# Recognition of phosphinothricin N-acetyltransferase by an antibody Fv

The target was phosphinothricin N-acetyltransferase: MTKIRPSTESDISAVTAIYAHHVLTGTGTFETTPPSESDMQGRRADVLSKGLPYLVAEVDGGVIGFAYCNWFKPRPAYRFSAEDSIYLAPNAHGKGLGKLLLIELMSQAERCGVRKLIAVIGDSANAGSIGVHTSCGYDKVGVISACGWKFDRWLDIVLMEKTIGAGSSTPPVDPVA

The starting Fv, with its heavy (HC) and light (LC) chains each numbered sequentially, was: VH: QVQLVQSGAEVKKPGSSVKVSCKASGGSIRRFGVSWVRQAPGQGLEWMGWIFPIRRATNYAQKFQGRVIITADESSNTAYMELNSLKSEDTAVYYCAKLELYRDGDSSYDSVFAFDIWGQGTMVTVSS VL: DIVLTQTPLSLPVSLGDQASISCRSSQSDPQIIGLFFYHWYLQKPGQSPKLLIYKDSNRASGVPDRFSGSGSGTDFTLKISRVEAEDLGVYFCSQQYLVFWTTFGAGTKLELK

This is the structural model for those sequences.
Amino acid sequence: MTKIRPSTESDISAVTAIYAHHVLTGTGTFETTPPSESDMQGRRADVLSKGLPYLVAEVDGGVIGFAYCNWFKPRPAYRFSAEDSIYLAPNAHGKGLGKLLLIELMSQAERCGVRKLIAVIGDSANAGSIGVHTSCGYDKVGVISACGWKFDRWLDIVLMEKTIGAGSSTPPVDPVA
Amino acid sequence: QVQLVQSGAEVKKPGSSVKVSCKASGGSIRRFGVSWVRQAPGQGLEWMGWIFPIRRATNYAQKFQGRVIITADESSNTAYMELNSLKSEDTAVYYCAKLELYRDGDSSYDSVFAFDIWGQGTMVTVSS
Amino acid sequence: DIVLTQTPLSLPVSLGDQASISCRSSQSDPQIIGLFFYHWYLQKPGQSPKLLIYKDSNRASGVPDRFSGSGSGTDFTLKISRVEAEDLGVYFCSQQYLVFWTTFGAGTKLELK
């Protein structure tokens, strides 16, 4: 049984393991040292403190992936524009879980007042991540070539975007101001 | 292909240390990583730890924490396993094995590690 | 501390028999159960182990199709549809936690009756 749901504190161990695997083996993150469980708890808390979604994919009771969004940059003018992040355990490929996670993330981000989602995809050979985002209606903005160094090679990033909600057609609502 | 050739058998006294080498050819230990597994006589396999130089990472089985040191010398394409404070229970054949990152399709999501290439083994005997 | 329990520990067969070896993990945490991969190795007398099955059910290069792996969660099975003389030896299951660590089962000796 596949379920996409909000994360809880008990999910952090699995989230940390999945992310650390991608740090050590893949180019979908440019981090090179796996964060600790405590670091990941802090990152989750930061997302939640902004009222933004942090989701897990659960198959037969086991966490097999996670997704979240956070301000595109850590500056208040970006509070309605968020970068998405999606990571799956290796055996989740080919089951549509990336798309399910991203669809739910887009829906929850819209309810949180987000007007634009941004994907920063490493590397340009990452057809899986590019394909998931394309299937969810993201448009490719461009490629920044050779901007990362990992595994003894230069890596690109692919920028993609999706306008959600009312987009730029209305002013956003600032619940704090 | 990749081949792993280990150093020769050793006889050690309790309390001493042993350092087993594992020289790779046909590929780089920086890129594929090396795992160490031992087998006591008549017994099963016991994972000890690995080194993965390109990822600047090592990991040790809890049982061997504090006693085992796994290193790599990329210039000689050789990995080493040093086991300290030897006991008679450490008598075993010590294997090195290549870590293999298996990928499926155009994604890293199906990548897993399995030990596809093994060294010939090094008998370490600990006796008084 | 994860334990892999293989059953049986000794499996006497006649050539041509079907053989089945079970591997059960003590890891029961539902949160991380999907983060483990199971491999199978064969060690023939006097030889290093050799990879047979990786990632639950995939045969390694050169492994005949009479070998198959299956299972889910904490319960995995290796089957040999028709045992041949070259299949005799000790079979080990292993559990790989992503990139991090490996646990081996105690082994199953496949031997002639």

All structures and outcomes described here were computed by prediction, and no binding was measured.

## HC arginine 55 to histidine

The first candidate changed HC arginine 55 to histidine in CDR-H2. The arginine had packed against the target's Leu24 and Phe151 and formed a hydrogen bond to the Leu24 backbone. Predicted affinity was higher, and this candidate became the parent sequence.

HC His55 kept those interactions and also engaged a target loop, packing on Thr32, hydrogen bonding to its backbone and using its own backbone to bond with Thr33. Elsewhere, HC Phe52 gained packing on the target's Leu24, and HC Ser108 and HC Ser111 gained hydrogen bonds to His21, while the LC lost some packing on Ala14 and His21. A compact ring able to both pack and hydrogen bond probably suited this site better than a long, flexible side chain.

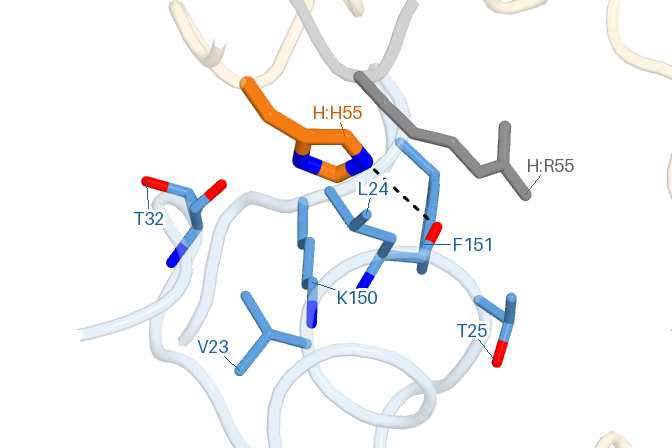
HC arginine 55 to histidine is shown with the old side chain in gray, the new one in orange and target residues, including Leu24, Thr32 and Phe151, in blue. The close-ups each come from a single predicted structure, whose polar contacts are dashed; only those that persist from model to model count as bonds in the text.

## HC isoleucine 54 to lysine

Next door in CDR-H2, HC isoleucine 54, which rested on the target's Phe151, was changed to lysine. Computed binding went down sharply, and the parent sequence was kept.

The lysine formed a salt bridge with the target's Asp152 but no longer packed on Phe151. The hydrogen bonds from HC His55 to the Leu24 backbone and from LC Gln31 to Asp11 also disappeared. An exposed ion pair competes with water, and it was probably poor compensation for the lost contact with the aromatic ring.

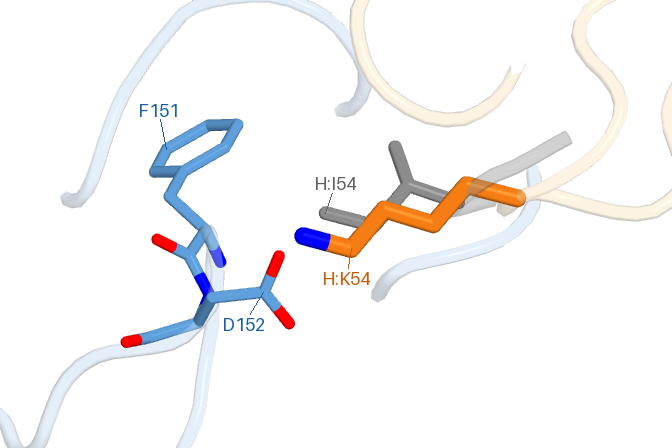
HC isoleucine 54 to lysine is shown beside the target's Phe151 and Asp152.

## LC phenylalanine 100 to methionine

In CDR-L3, LC phenylalanine 100 lay against the target's Thr16, Ala17 and Ala20 and was changed to methionine. The candidate was predicted to bind more tightly and became the new parent sequence.

The methionine packed on Ala17 alone, and HC Asp110 lost a hydrogen bond to the target's His93, so the contacts did not explain the gain. A flexible hydrophobic side chain may have settled against this helix more easily than a rigid ring.

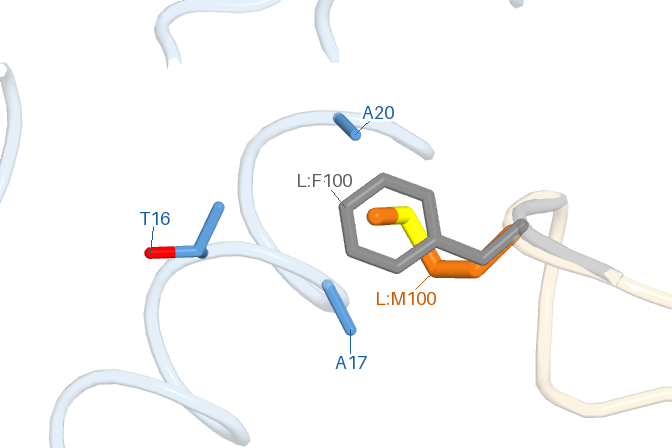
LC phenylalanine 100 to methionine is shown with the target's Thr16, Ala17 and Ala20.

## LC leucine 98 to asparagine

LC leucine 98, also in CDR-L3, was changed to asparagine. It had occupied a nonpolar patch formed by the target's Ala17, Ile18 and Pro90. Predicted affinity was much lower, and the change was discarded.

The asparagine still touched Ala17 and Pro90 and hydrogen bonded to the Ala17 backbone, but it lost Ile18. New contacts from HC Arg30 and HC Arg31 to the target's Asp152 did not make up the difference. Although asparagine is close to leucine in size, its amide must shed water to enter such a patch, a cost that the new bond probably failed to repay.

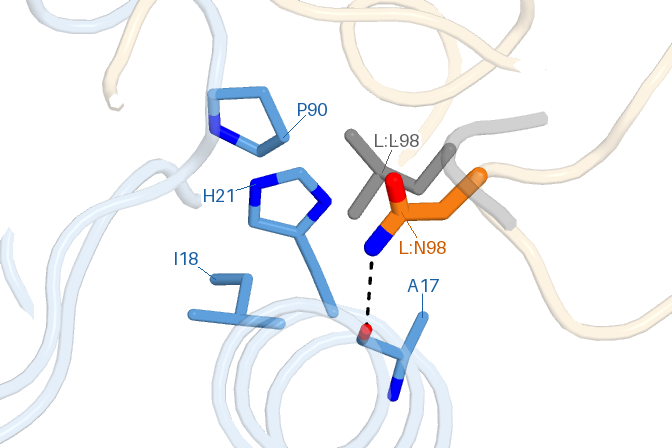
LC leucine 98 to asparagine is shown among the target's Ala17, Ile18, His21 and Pro90.

## HC tyrosine 109 to phenylalanine, LC glycine 34 to tyrosine and LC leucine 98 to phenylalanine

This candidate combined HC tyrosine 109 to phenylalanine (CDR-H3), LC glycine 34 to tyrosine (CDR-L1) and LC leucine 98 to phenylalanine. On the target, the tyrosine had packed on His93, the glycine backbone had bonded to Asn91, and the leucine had covered Ala17, Ile18 and Pro90. Computed binding fell steeply, leaving the parent sequence in place.

HC Phe109 shifted to His22 and Leu88. LC Tyr34 kept the backbone bond and added packing on Val59, Gly62 and Ile64, while LC Phe98 extended the leucine's contacts to His21 and Ala89. Broader contact thus did not mean a better fit. The added bulk may have strained the loops, but no single change could be blamed.

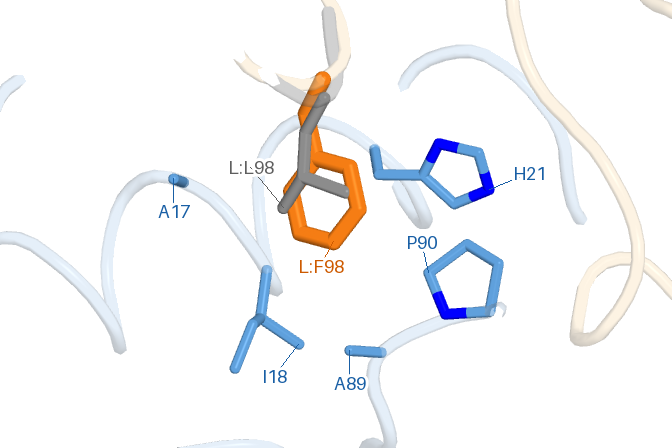
LC leucine 98 to phenylalanine is shown with the target's Ala17, Ile18, His21, Ala89 and Pro90.

## HC isoleucine 54 to methionine, HC serine 111 to aspartate and LC leucine 98 to histidine

HC isoleucine 54 to methionine was combined with HC serine 111 to aspartate (CDR-H3) and LC leucine 98 to histidine. The isoleucine had packed on the target's Phe151, the serine had grazed His21 and Pro90, and the leucine had sat on Ala17, Ile18 and Pro90. The candidate was predicted to bind far more weakly and was set aside.

HC Met54 preserved the Phe151 contact, and HC Asp111 remained at the fringe. LC His98 touched Ala17, Ala89 and Pro90 but lost Ile18. A few contacts appeared elsewhere, while HC Trp50 lost its packing on the target's Leu24. As with asparagine, a polar group at LC 98 was a plausible liability, although it was not isolated here.

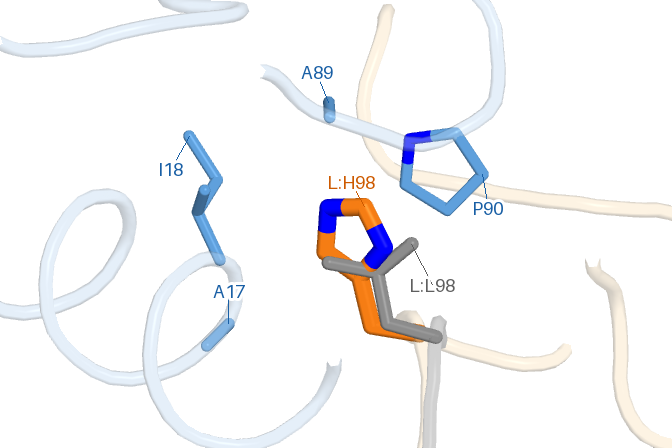
LC leucine 98 to histidine is shown with the target's Ala17, Ile18, Ala89 and Pro90.

## LC tyrosine 97 to phenylalanine

Changing LC tyrosine 97 to phenylalanine removed the hydroxyl from a CDR-L3 ring that packed on the target's Ala17. Predicted affinity was essentially unchanged, and the parent sequence stood. The phenylalanine made the same contact, suggesting that the hydroxyl contributed little.

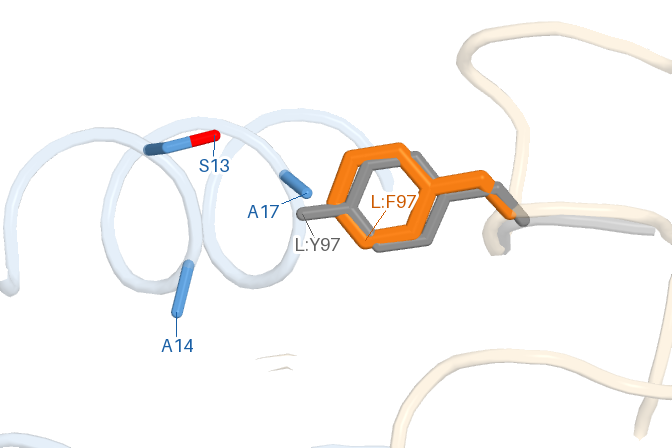
LC tyrosine 97 to phenylalanine is shown near the target's Ser13, Ala14 and Ala17.

## HC serine 108 to aspartate

HC serine 108 in CDR-H3, which had no persistent target contact in the parent sequence, was changed to aspartate. Computed binding stayed level, so the serine was retained. The aspartate found no steady partner either, and its charge presumably remained in water.

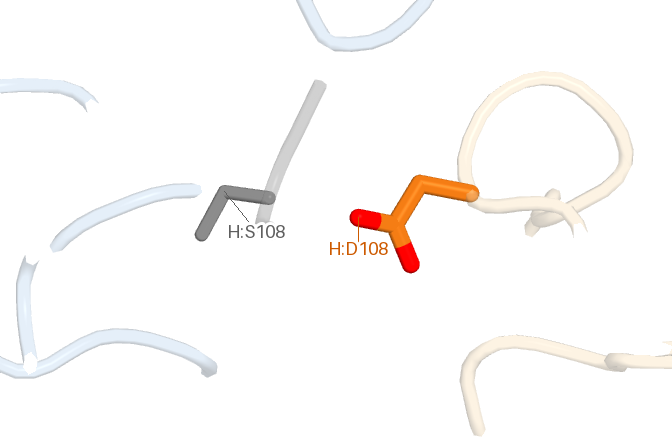
HC serine 108 to aspartate is shown with the old binder laid onto the new pose and no target residue close enough to draw.

## HC serine 111 to asparagine

HC serine 111, in faint contact with the target's His21 and Pro90, was changed to asparagine. The candidate was predicted to bind about as tightly as before and was not adopted. The asparagine only brushed Pro90, and LC Gly34 lost its backbone bond to the target's Asn91. This peripheral position appeared to tolerate either small, neutral polar residue.

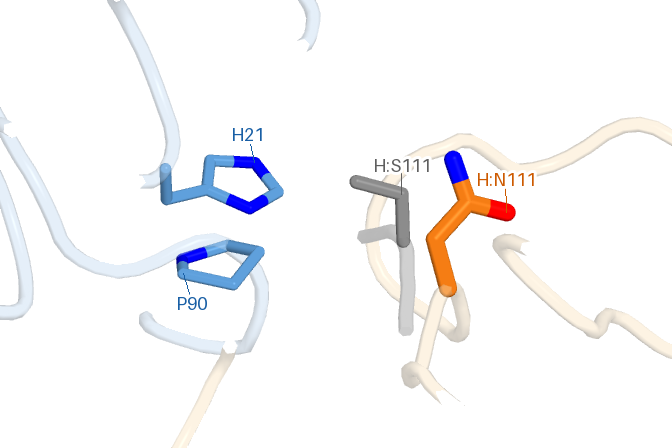
HC serine 111 to asparagine is shown near the target's His21 and Pro90.

## HC aspartate 110 to phenylalanine

HC aspartate 110 in CDR-H3 was changed to phenylalanine. The aspartate had made only glancing contact with the target's Pro90 and Asn91. Predicted affinity was lower, and the aspartate stayed.

The ring merely grazed Pro90, so the contacts offered little explanation. A large hydrophobic group with nowhere to bury itself may have been unfavorable, or the aspartate may have helped shape the loop.

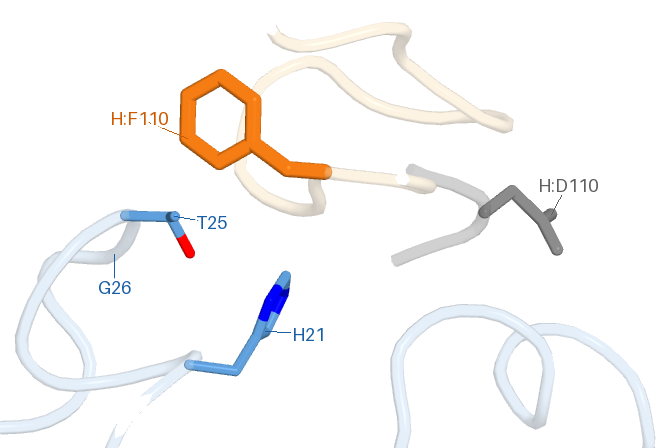
HC aspartate 110 to phenylalanine is shown with the target's His21, Thr25 and Gly26, the old binder laid onto the new pose.

## HC serine 108 to tyrosine, LC phenylalanine 37 to tyrosine and LC leucine 98 to threonine

Here HC serine 108 to tyrosine accompanied LC phenylalanine 37 to tyrosine (CDR-L1) and LC leucine 98 to threonine. The serine had no stable partner, the phenylalanine had packed on the target's Asn91, and the leucine had spanned Ala17, Ile18 and Pro90. Computed binding went down, and none of the changes was kept.

HC Tyr108 made no lasting contact, and LC Tyr37 exchanged packing for a hydrogen bond to Asn91. LC Thr98 packed on Ala17 and bonded to its backbone but reached neither Ile18 nor Pro90. Trading nonpolar contact for hydrogen bonds was a likely cause, though the share of each change was unknown.

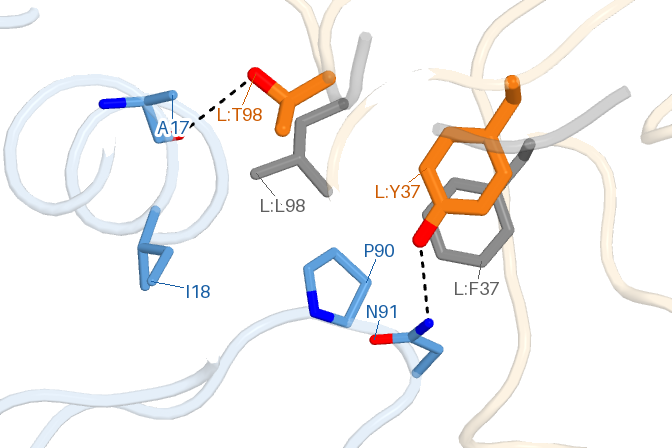
LC leucine 98 to threonine and LC phenylalanine 37 to tyrosine are shown with the target's Ala17, Ile18, Pro90 and Asn91.

## HC arginine 56 to glutamine

In CDR-H2, HC arginine 56 only just reached the target's Thr33 and was changed to glutamine. Predicted affinity hardly moved, and the parent sequence was unaltered. The glutamine had no regular contact with the target, implying that neither the charge nor the slight touch had mattered much.

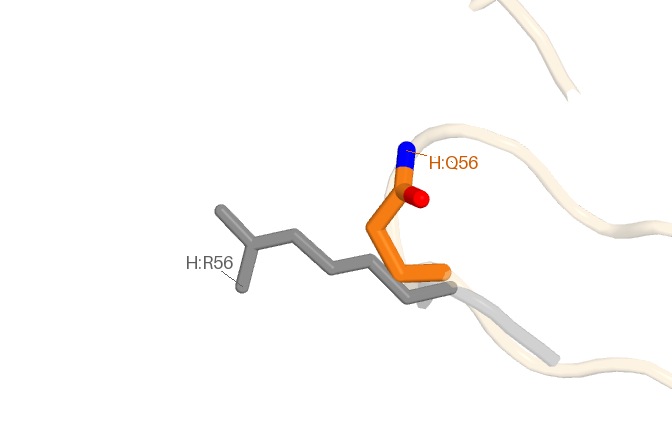
HC arginine 56 to glutamine is shown with no target residue near enough to draw.

## HC phenylalanine 52 to tyrosine, HC tyrosine 109 to serine and LC proline 30 to glutamate

This candidate carried HC phenylalanine 52 to tyrosine (CDR-H2), HC tyrosine 109 to serine and LC proline 30 to glutamate (CDR-L1). The phenylalanine had packed on the target's Leu24 and the tyrosine on His93, while the proline had formed a backbone hydrogen bond with Gly62. It was predicted to bind more weakly and was not carried forward.

HC Tyr52 and HC Ser109 retained their packing partners, and the serine added a backbone bond with the target's Asn91. CDR-L1, however, rearranged. LC Glu30 packed on Gly61 in place of the bond to Gly62, LC Gln31 lost its bonds to Asp11 and Val63, and LC Gly34 lost its bond to Asn91. In exchange, LC Ile33 reached Asp60 and LC Lys55 bonded to Asn91. The disturbed loop may explain the decline, but the changes were not separated.

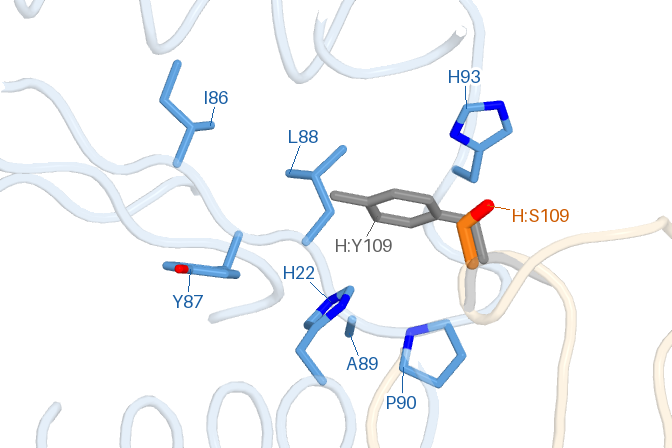
HC tyrosine 109 to serine is shown with target residues including His22, Leu88, Pro90 and His93.

## HC isoleucine 54 to arginine, LC glutamine 31 to lysine and LC phenylalanine 36 to leucine

HC isoleucine 54 to arginine was joined by LC glutamine 31 to lysine and LC phenylalanine 36 to leucine, both in CDR-L1. The isoleucine had packed on the target's Phe151. The glutamine had packed on Ser10, hydrogen bonded to Asp11 and paired backbones with Val63, whereas the phenylalanine had no consistent contact. Computed binding went up, and all three changes entered the parent sequence.

Unlike the earlier lysine, HC Arg54 formed a salt bridge with Asp152 while still packing on Phe151, as its flat guanidinium group might be expected to allow. LC Lys31 kept the Ser10 and Val63 contacts, formed a salt bridge with Asp11 and hydrogen bonded to Thr8 and Ser10, despite the like charge of the target's Arg5 nearby. LC Leu36 made no steady contact. HC Ala57 gained packing on Pro34, and HC Trp50 lost it on Leu24. Adding ion pairs while preserving packing was the likely benefit, although no change could be credited alone.

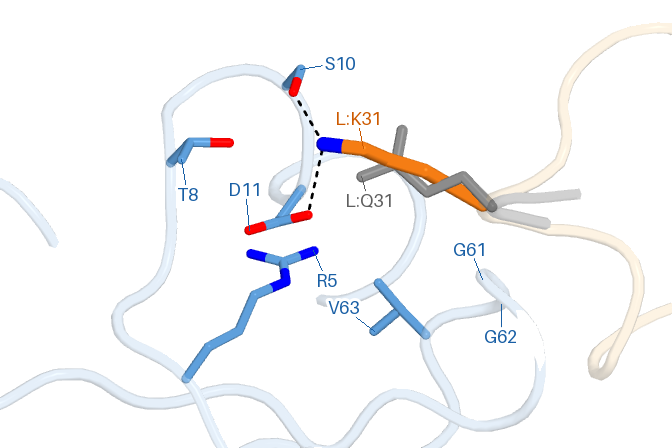
LC glutamine 31 to lysine is shown with target residues including Arg5, Thr8, Ser10, Asp11 and Val63.

## LC proline 30 to alanine

LC proline 30, which now only skimmed the target's Gly61 and Gly62, was changed to alanine. No appreciable difference in predicted affinity followed, and the proline was retained. The alanine touched the same glycines just as lightly, and LC Tyr97 gained a hydrogen bond to the target's Ser13. The proline ring seemed dispensable in this setting.

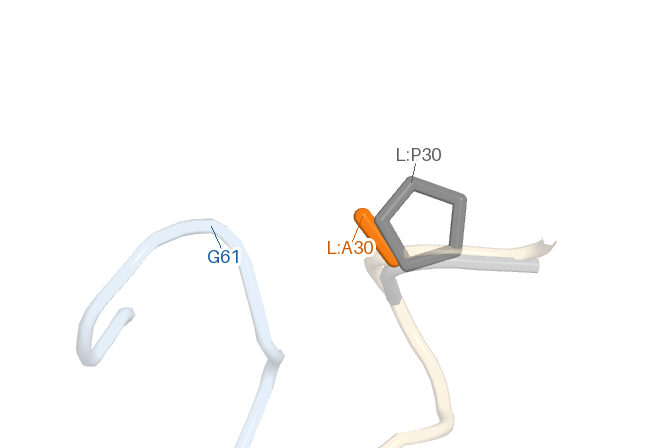
LC proline 30 to alanine is shown beside the target's Gly61.

## The resulting design and what the target favored

The best design carried HC Arg54, HC His55, LC Lys31, LC Leu36 and LC Met100. Its predicted affinity was much higher than that of the starting Fv, and its interface was modelled with confidence.

Its sequence was: VH: QVQLVQSGAEVKKPGSSVKVSCKASGGSIRRFGVSWVRQAPGQGLEWMGWIFPRHRATNYAQKFQGRVIITADESSNTAYMELNSLKSEDTAVYYCAKLELYRDGDSSYDSVFAFDIWGQGTMVTVSS VL: DIVLTQTPLSLPVSLGDQASISCRSSQSDPKIIGLLFYHWYLQKPGQSPKLLIYKDSNRASGVPDRFSGSGSGTDFTLKISRVEAEDLGVYFCSQQYLVMWTTFGAGTKLELK

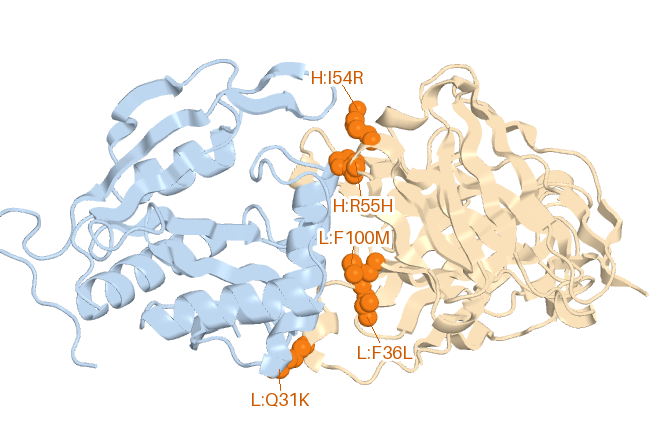
The whole final complex is shown with the target in pale blue, the binder in pale orange and the side chains that differ from the start as orange spheres.

The predictions favored a nonpolar center built on the target's helical surface from Ala14 to Thr25, together with Pro90. Leucine at LC 98, bridging Ala17, Ile18 and Pro90, was the clearest preference: every candidate that replaced it fared worse, although only asparagine was tested alone. Around it, methionine was preferred to phenylalanine at LC 100, and either tyrosine or phenylalanine served at LC 97. LC Leu35, LC Val99, HC Phe52, HC Leu101 and HC Phe113 supplied further hydrophobic packing, with LC Phe37 on Asn91 and HC Tyr109 on His93.

On the flanks, the predictions favored side chains that combined packing with polar interactions. Histidine at HC 55 linked the target's Leu24 and Phe151 to the backbone at Thr32. Arginine at HC 54 and lysine at LC 31, introduced together, paired with Asp152 and Asp11 while keeping their hold on Phe151 and the Val63 backbone, respectively. HC Arg30 also paired with Asp152.

Modest substitutions at HC 56, HC 108, HC 111 and LC 30 made little difference to computed binding. The predictions argued against a polar group at LC 98, a salt bridge gained at the expense of Phe151 packing and a bulky hydrophobic ring at HC 110, and more tentatively against crowding the LC loops or disturbing the backbone bonds of CDR-L1.